Designing a minibinder against ribosome-binding factor A

An exposed strand edge offers backbone hydrogen bonds, but water can supply those too, so a binder must also fit the side chains around it. On ribosome-binding factor A from Bacillota, such an edge lies between a largely polar helix face and a patch of aromatic and aliphatic residues. One small protein has to suit all three surfaces.

Target sequence: MGVRQQRIREAYKQELSQLIQRELKDPRIGFVSITDVEVSGDLRQVKVYVSVFGDEQGKEETMEALDRARPYLRSEMGKRVRLRYTPELFFYLDESIERGVRLKGLLDKLGQERGEEKEKETDAGGEEEGS

Starting binder, 74 residues: QNTIYMILNLSAMSARQRRRMMREFRRRLRANGIDEFDVFDPDQDPSEPILLRVPGSWDKAVFVYALVAELLSQ

Here is the predicted structure of the unmutated complex.
């Protein structure tokens, strides 16, 4: 990725997040994260990867709300990040953060179980060495 | 290096609930050694979403996400 595309990527992450925060008052957009942005080589397309907290219905509703807002968001981004052509926006659900959260939860549980096993093993160790 | 922006719509909370949650959120982050984050919380308008900016690693973003999800489920 070139320096110009990298700068556009970062500008889109920041400005689009602020725009969604302040301008979209749709209550279905509850807890979302912009996790990554990809800018096409011709600068005509911007793919926005979004993590959404919620059940499957809540995720679907949030993605639909973002899709409905796409023409408005594109127009506002054109004013905020000046390019020769204002790129089209495409929103994609990103579940990688959610998978990371599940993994962290499992690792924390395993660490707690190791601590319990260590305490239990210490107590039981005296019995095993008996006789 | 990937800065992650999280947008939290807390309009269902009272202003007091929102302040209590955000106080606990900041306390928990600092207690876990996460000092680099930005919270953009519009003054005195609980209808405005909160913007979290988490610079740095994906692991840090996962932790922050998990913490927010925990606090919202209470």
């Amino acid at each position: 990725m070139g320096v110009r595309q990298q700068r556009i990527r970062e500008a889109y992450k920041q400005e689009l997040s602020q725009l969604i925060q302040r301008e979209l008052k749709d209550p279905r957009i509850g807890f979302v994260s912009i996790t990554d942005v990809e800018v096409s080589g011709d600068l005509r397309q911007v793919k926005v990867y979004v993590s959404v907290f919620g059940d499957e219905q809540g995720k679907e509703e949030t993605m639909e709300a973002l899709d409905r807002a796409r023409p408005y968001l594109r127009s506002e981004m054109g004013k905020r990040v000046r390019l020769r052509y204002t790129p089209e926006l495409f929103f994609y659900l990103d579940e990688s953060i959610e998978r990371g959260v599940r993994l962290k939860g499992l690792l924390d549980k395993l660490g707690q179980e190791r601590g319990e096993e260590k305490e239990k093993e210490t107590d039981a160790g005296g019995e095993e060495e008996g006789s | 290096q990937n800065t992650i922006y999280m947008i939290l719509n807390l309009s269902a909370m009272s202003a007091r609930q929102r302040r209590r949650m955000m106080r606990e959120f900041r306390r928990r982050l600092r207690a876990n050694g996460i000092d680099e984050f930005d919270v953009f919380d519009p003054d005195q308008d609980p209808s405005e979403p909160i913007l979290l900016r988490v610079p740095g690693s994906w692991d840090k973003a996962v932790f922050v996400y998990a913490l927010v999800a925990e606090l919202l489920s209470q």

The binder's first strand pairs with the target's edge, binder Y5 with target I34 and binder I7 with target V32. The binder's second helix covers target F31, F53, I97 and V101. Each trial mutates the template, meaning the best design so far. All structures and outcomes here reflect a computed view of the interface, and none is a laboratory measurement.

Trial 1. For Y5->H + Y65->F, the predicted call is worse. In the template, binder Y5 lies against target K13, Q14 and S17, while binder Y65 sits in the nonpolar patch. The variant cannot be placed reliably on the target, and neither mutation can be blamed alone.

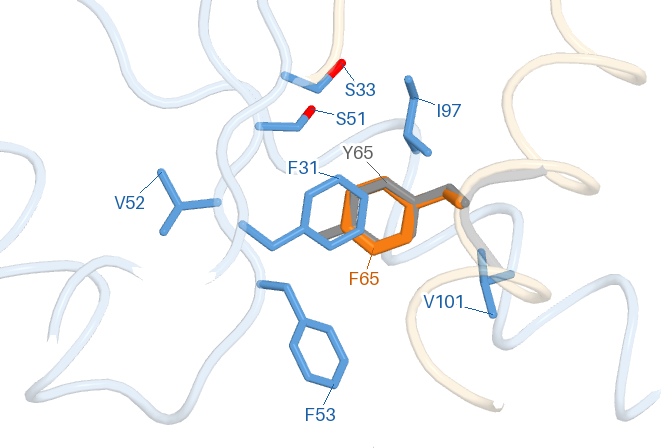
Y65->F near target F31, F53, I97 and V101, with the old side chain gray, the new one orange and target residues blue. The close-ups each come from a single predicted structure, whose polar contacts are dashed; the discussion ignores those that don't recur across predictions.

Trial 2. The I7->H variant is predicted to be a far weaker binder than the template. Binder I7 nestles against target S17, I20 and Q21, and with histidine no dependable pose emerges. A polar ring plausibly lacks suitable hydrogen-bond partners where the isoleucine fits.

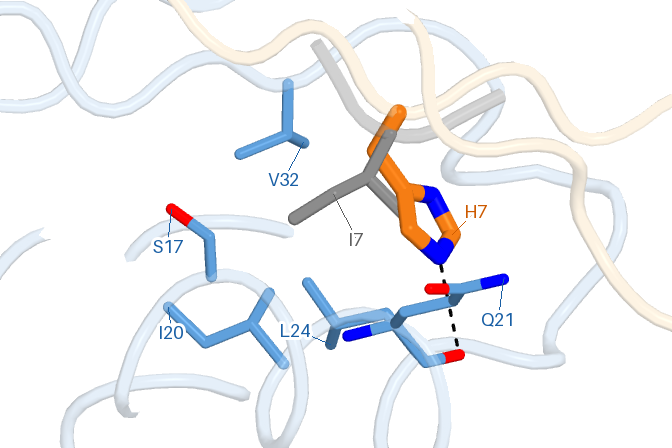
I7->H beside target S17, I20, Q21 and V32.

Trial 3. For Y5->S, we'd expect weaker binding than the template's. The variant's placement is uncertain, but serine is presumably too short to replace the tyrosine ring along target K13, Q14 and S17. Even polar residues offer carbon-rich stems for a ring to rest on.

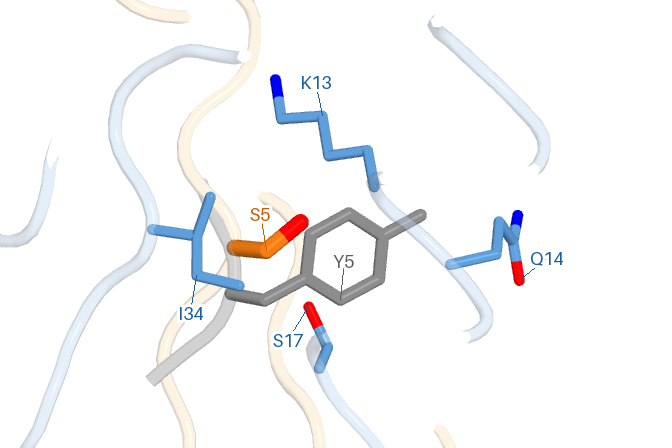
Y5->S beside target K13, Q14, S17 and I34.

Trial 4. With I7->W included, the binder is expected to fall far short of the template. No convincing complex forms in the prediction. The rigid indole may be too bulky for the space that isoleucine occupies between the target's helix and strand.

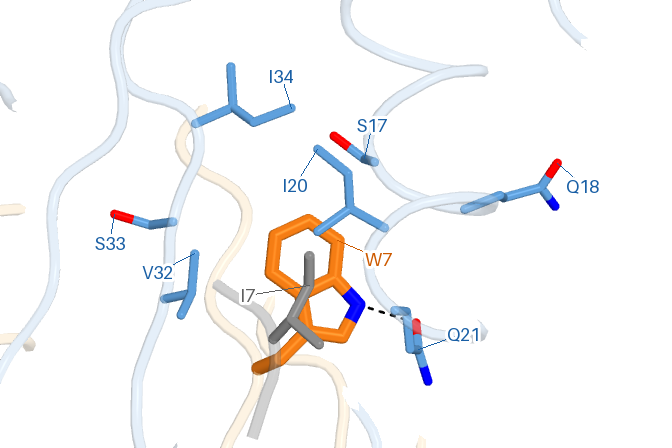
I7->W among target S17, I20, Q21, V32 and I34.

Trial 5. With A12->L + L51->R, predicted binding improves. Binder L51 touches target Q18 and Q21; arginine keeps both, reaches target S17 and hydrogen-bonds to Q21. A long stem with a polar tip seems well suited to this helix face. Binder position 12 makes no lasting target contact before or after, so arginine is the likelier cause, though the pair does not isolate it. Both mutations enter the template.

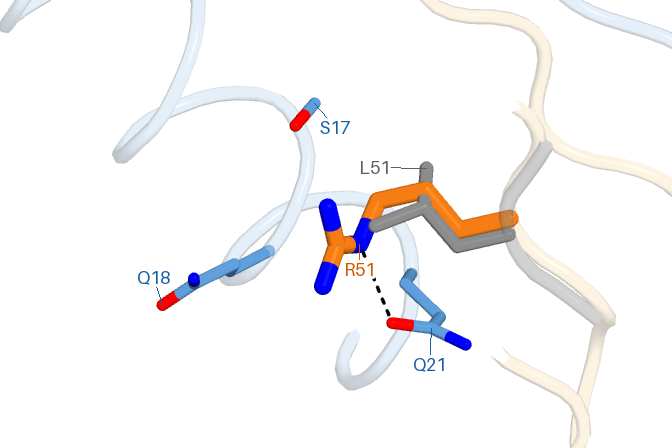
L51->R facing target S17, Q18 and Q21.

Trial 6. I4->E likely makes the binder far looser than the template, according to the prediction. Binder I4 rests on target T35, and the glutamate variant finds no reliable pose. Its charge may be costly to shield from water, particularly near target D36.

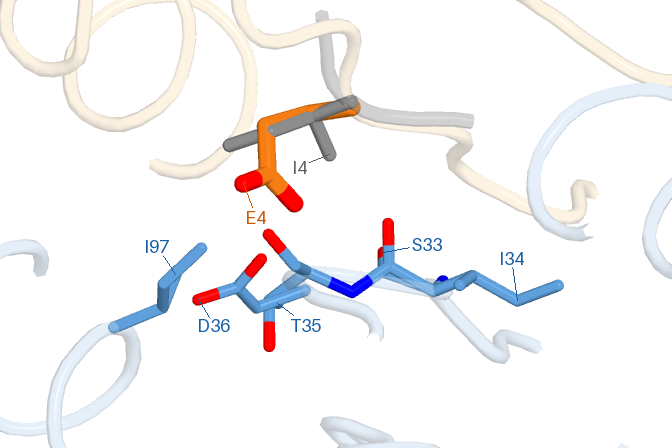
I4->E, laid onto the earlier design's pose, near target S33, T35 and D36.

Trial 7. For I4->N, the computed call is far worse, again without a trustworthy pose. Asparagine is neutral, so charge cannot explain both losses at this position. The shared problem is more likely the removal of a branched, nonpolar side chain from target T35.

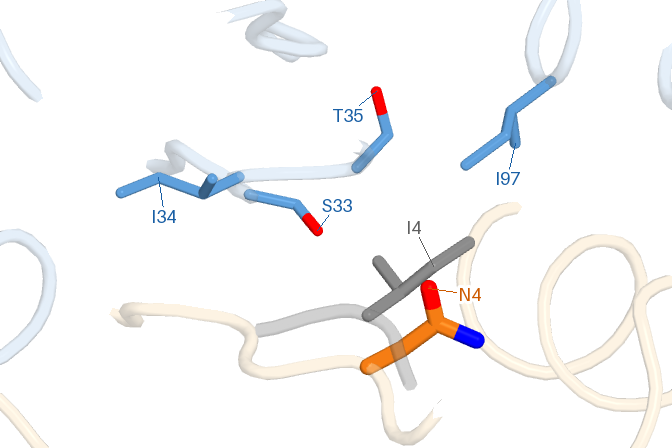
I4->N near target S33, I34, T35 and I97.

Trial 8. The Y5->T variant is modelled as a far weaker binder than the template, and its position on the target is unresolved. Threonine generally favors strands, yet like serine it has little reach. Both results suggest that binder position 5 needs to extend over target K13, Q14 and S17.

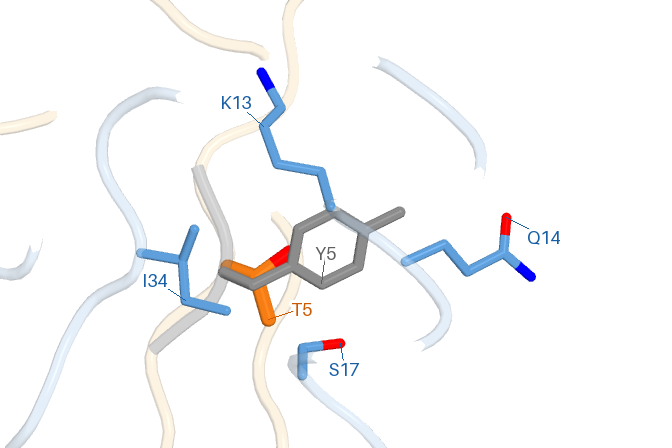
Y5->T, laid onto the earlier design's pose, beside target K13, Q14 and S17.

Trial 9. For M6->Y, we'd expect binding on par with the template's. Methionine contacts target F31, and tyrosine contacts both F31 and target S33. There appears to be room for a ring here but no clear reward, so the binder keeps M6.

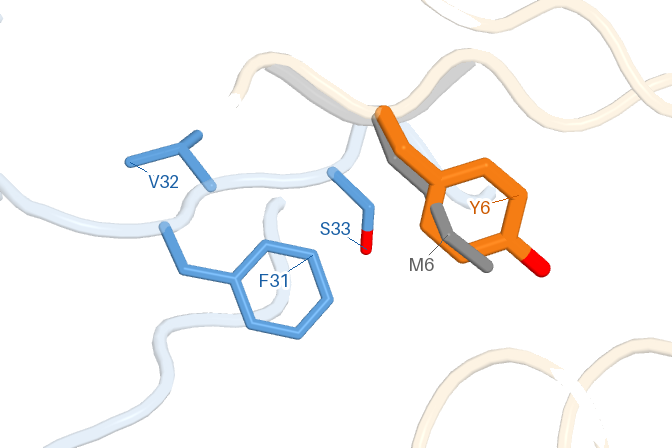
M6->Y alongside target F31, V32 and S33.

Trial 10. With F40->W + R51->K included, the binder is predicted to underperform the template by a wide margin. Both original residues hydrogen-bond to target Q21, binder F40 through its backbone. A larger ring or a shorter cation could upset that arrangement, but the variant gives no secure pose, and the two effects cannot be separated.

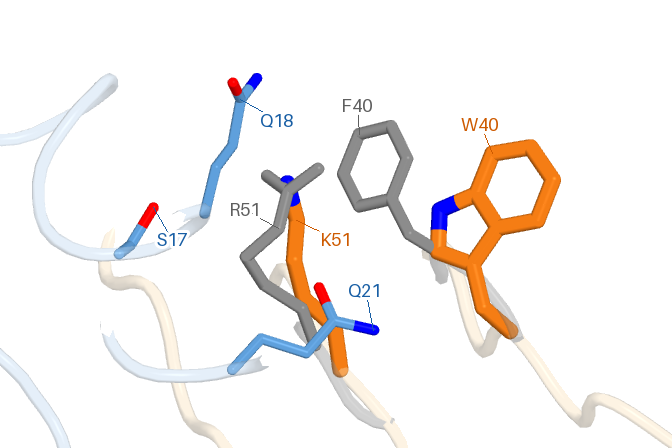
F40->W + R51->K around target S17, Q18 and Q21.

Trial 11. With I7->Y + R51->S, predicted binding stays about the same. Binder Y7 keeps the backbone pairing with target V32, touches target I34 and hydrogen-bonds to target S17. The new serine only grazes target Q21, and hydrogen bonds from binder N9 to target I29 and binder F40 to target Q21 disappear. Gains and losses may cancel, with the hydroxyl perhaps giving tyrosine an anchor that histidine and tryptophan lack. Neither mutation is kept.

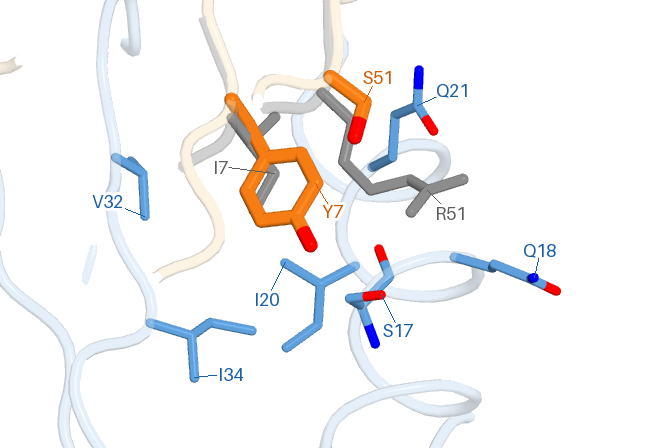
I7->Y + R51->S beside target S17, Q21, V32 and I34.

Trial 12. I4->M + L8->A likely gives a far looser binder, as computed, with no settled pose. Methionine lacks isoleucine's branching against target T35, and alanine removes most of the side chain that meets target F31. Either change, or both, could be responsible.

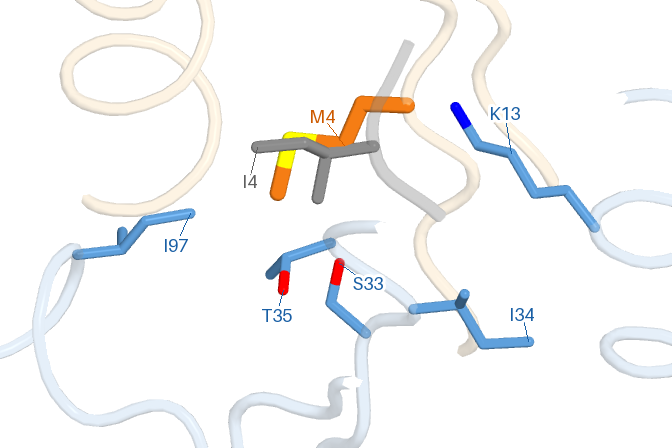
I4->M near target K13, S33, T35 and I97.

Trial 13. For Y65->W, the predicted call is far better. Tryptophan retains tyrosine's contacts with target F31, F53, I97 and V101, adds target E98, and hydrogen-bonds to target S51 in place of the F53 backbone. The larger ring probably fills the patch more fully while still offering a donor. Some contacts elsewhere are lost, including the salt bridge from binder E48 to target K25, while others are gained. W65 enters the template.

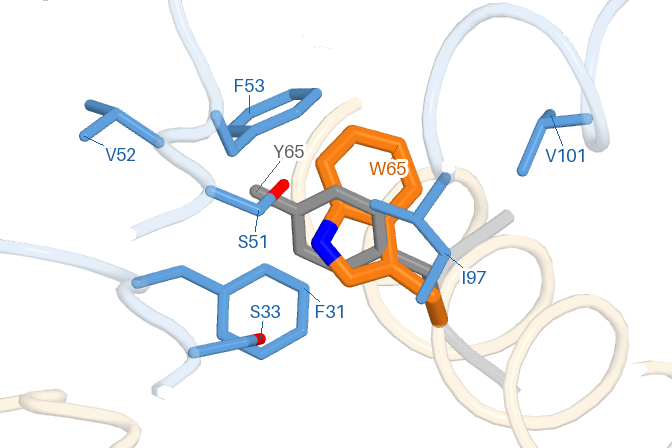
Y65->W among target F31, S51, F53, I97 and V101.

Trial 14. The P49->S + W65->F variant is predicted to be a weaker binder than the template. Serine preserves proline's contacts with target Q21 and adds a hydrogen bond to its backbone. Phenylalanine loses target E98, V101 and the bond to target S51. The contacts point toward the smaller ring as the cause, although the loop mutation may contribute.

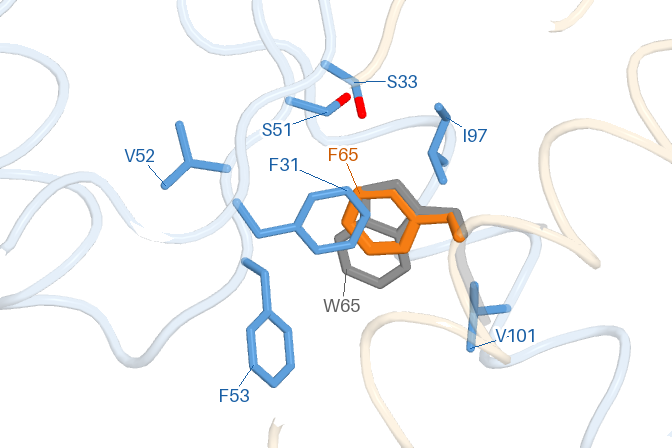
W65->F among target F31, S51, F53, I97 and V101.

Trial 15. For V68->L, we'd expect far weaker binding than the template's. Both side chains touch target F31, so that contact does not explain the drop. Nearby, binder W65 loses its bond to target S51 and its contact with target E98, which suggests that leucine crowds the indole.

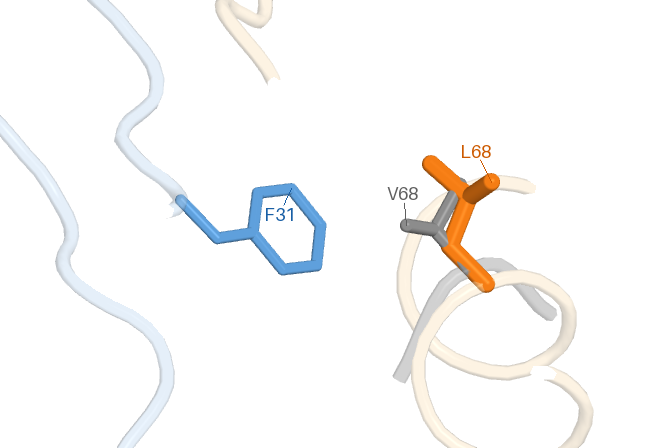
V68->L against target F31.

Trial 16. With I4->V included, the binder is expected to outbind the template. Valine rests on target T35 as isoleucine does, and it keeps the nonpolar, beta-branched shape that suits a strand. Elsewhere, binder E48 regains its salt bridge to target K25, binder F40 bonds to target Q21 again, and binder R51 shifts its hydrogen bond from target S17 to Q21. The smaller residue may let the whole binder seat better. V4 enters the template.

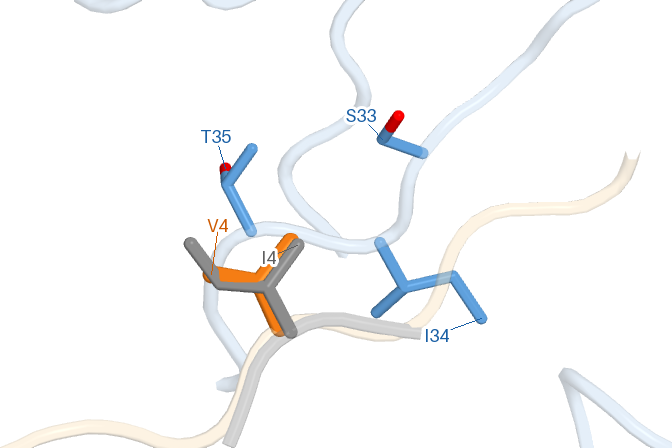
I4->V beside target S33, I34 and T35.

Trial 17. With V62->E + W65->I, predicted binding deteriorates sharply, and no reliable pose remains. Glutamate puts a charge where binder V62 meets target G100 and V101, while isoleucine gives up both the ring and its donor. Each is a plausible liability, but neither is tested alone.

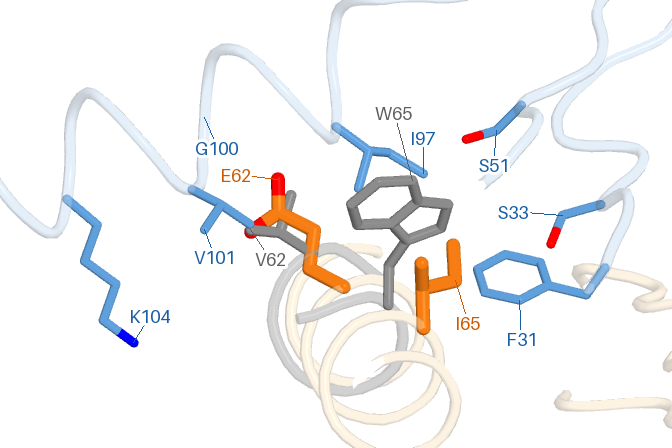
V62->E + W65->I near target F31, S51, G100, V101 and K104.

Trial 18. I7->E likely makes the binder far looser in the model, which cannot place it with confidence. Binder I7 now touches target S17, I20, Q21 and V32. A carboxylate in that partly nonpolar recess would probably shed water without adequate compensation.

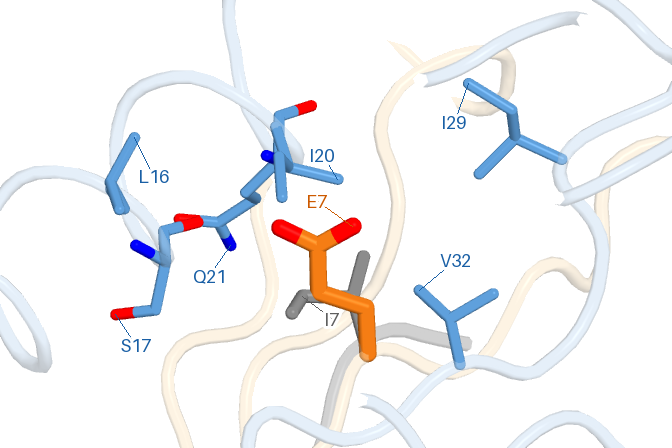
I7->E, laid onto the earlier design's pose, among target S17, I20, Q21 and V32.

Trial 19. For R51->L + W65->Y, the computed call is no real difference, and the template stands. Leucine touches target S17, Q18 and Q21 without arginine's hydrogen bond. Tyrosine now bonds to target S51 and touches target E98, though it loses F53. These reversions undo mutations from two earlier gains at no evident cost, which the contacts only partly explain. A side chain's value seems to depend on the rest of the design.

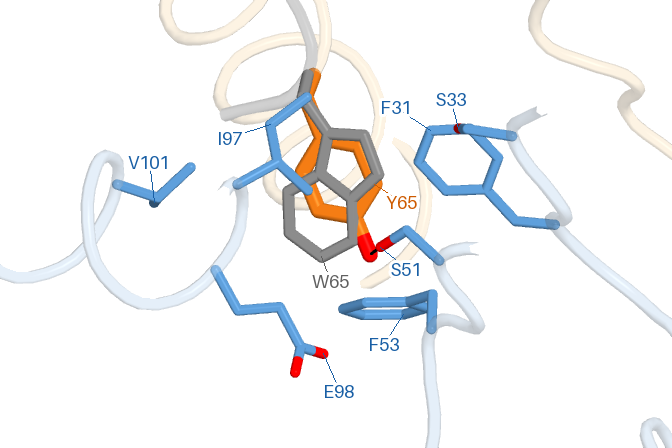
W65->Y among target F31, S51, I97, E98 and V101.

The best design overall comes from trial 16 and carries I4->V + A12->L + L51->R + Y65->W. Its interface is modelled with confidence, and it is predicted to bind far better than the starting binder.

Final sequence: QNTVYMILNLSLMSARQRRRMMREFRRRLRANGIDEFDVFDPDQDPSEPIRLRVPGSWDKAVFVWALVAELLSQ

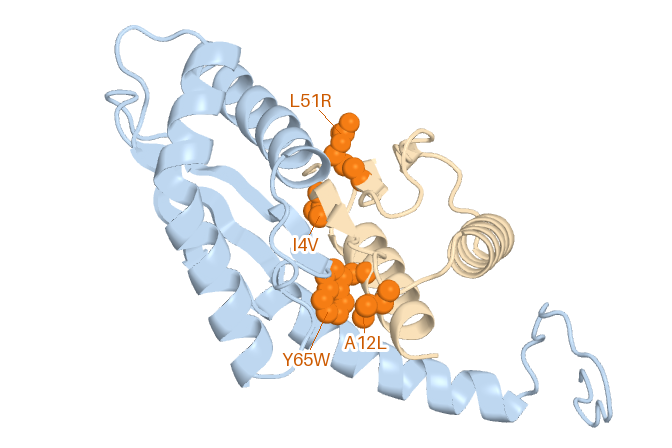
The final complex, with the target pale blue, the binder pale orange and side chains that differ from the start as orange spheres.

The predictions favor a binder strand paired with target V32 and I34, carrying closely matched side chains. Binder position 4 does best with a nonpolar, beta-branched residue, valine ahead of isoleucine. Position 5 favors tyrosine's reach across the target helix. Position 7 suits isoleucine, with tyrosine tolerated alongside R51->S, and position 6 accepts methionine or tyrosine.

On either side of that strand, the predictions favor a residue at binder position 51 that spans target S17, Q18 and Q21, and an aromatic ring with a hydrogen-bond donor at binder position 65. The best design uses arginine and tryptophan, although leucine and tyrosine together match them once binder V4 is present. The models disfavor glutamate or asparagine at binder position 4, short polar residues at 5, histidine, tryptophan or glutamate at 7, and enlarging valine to leucine at 68.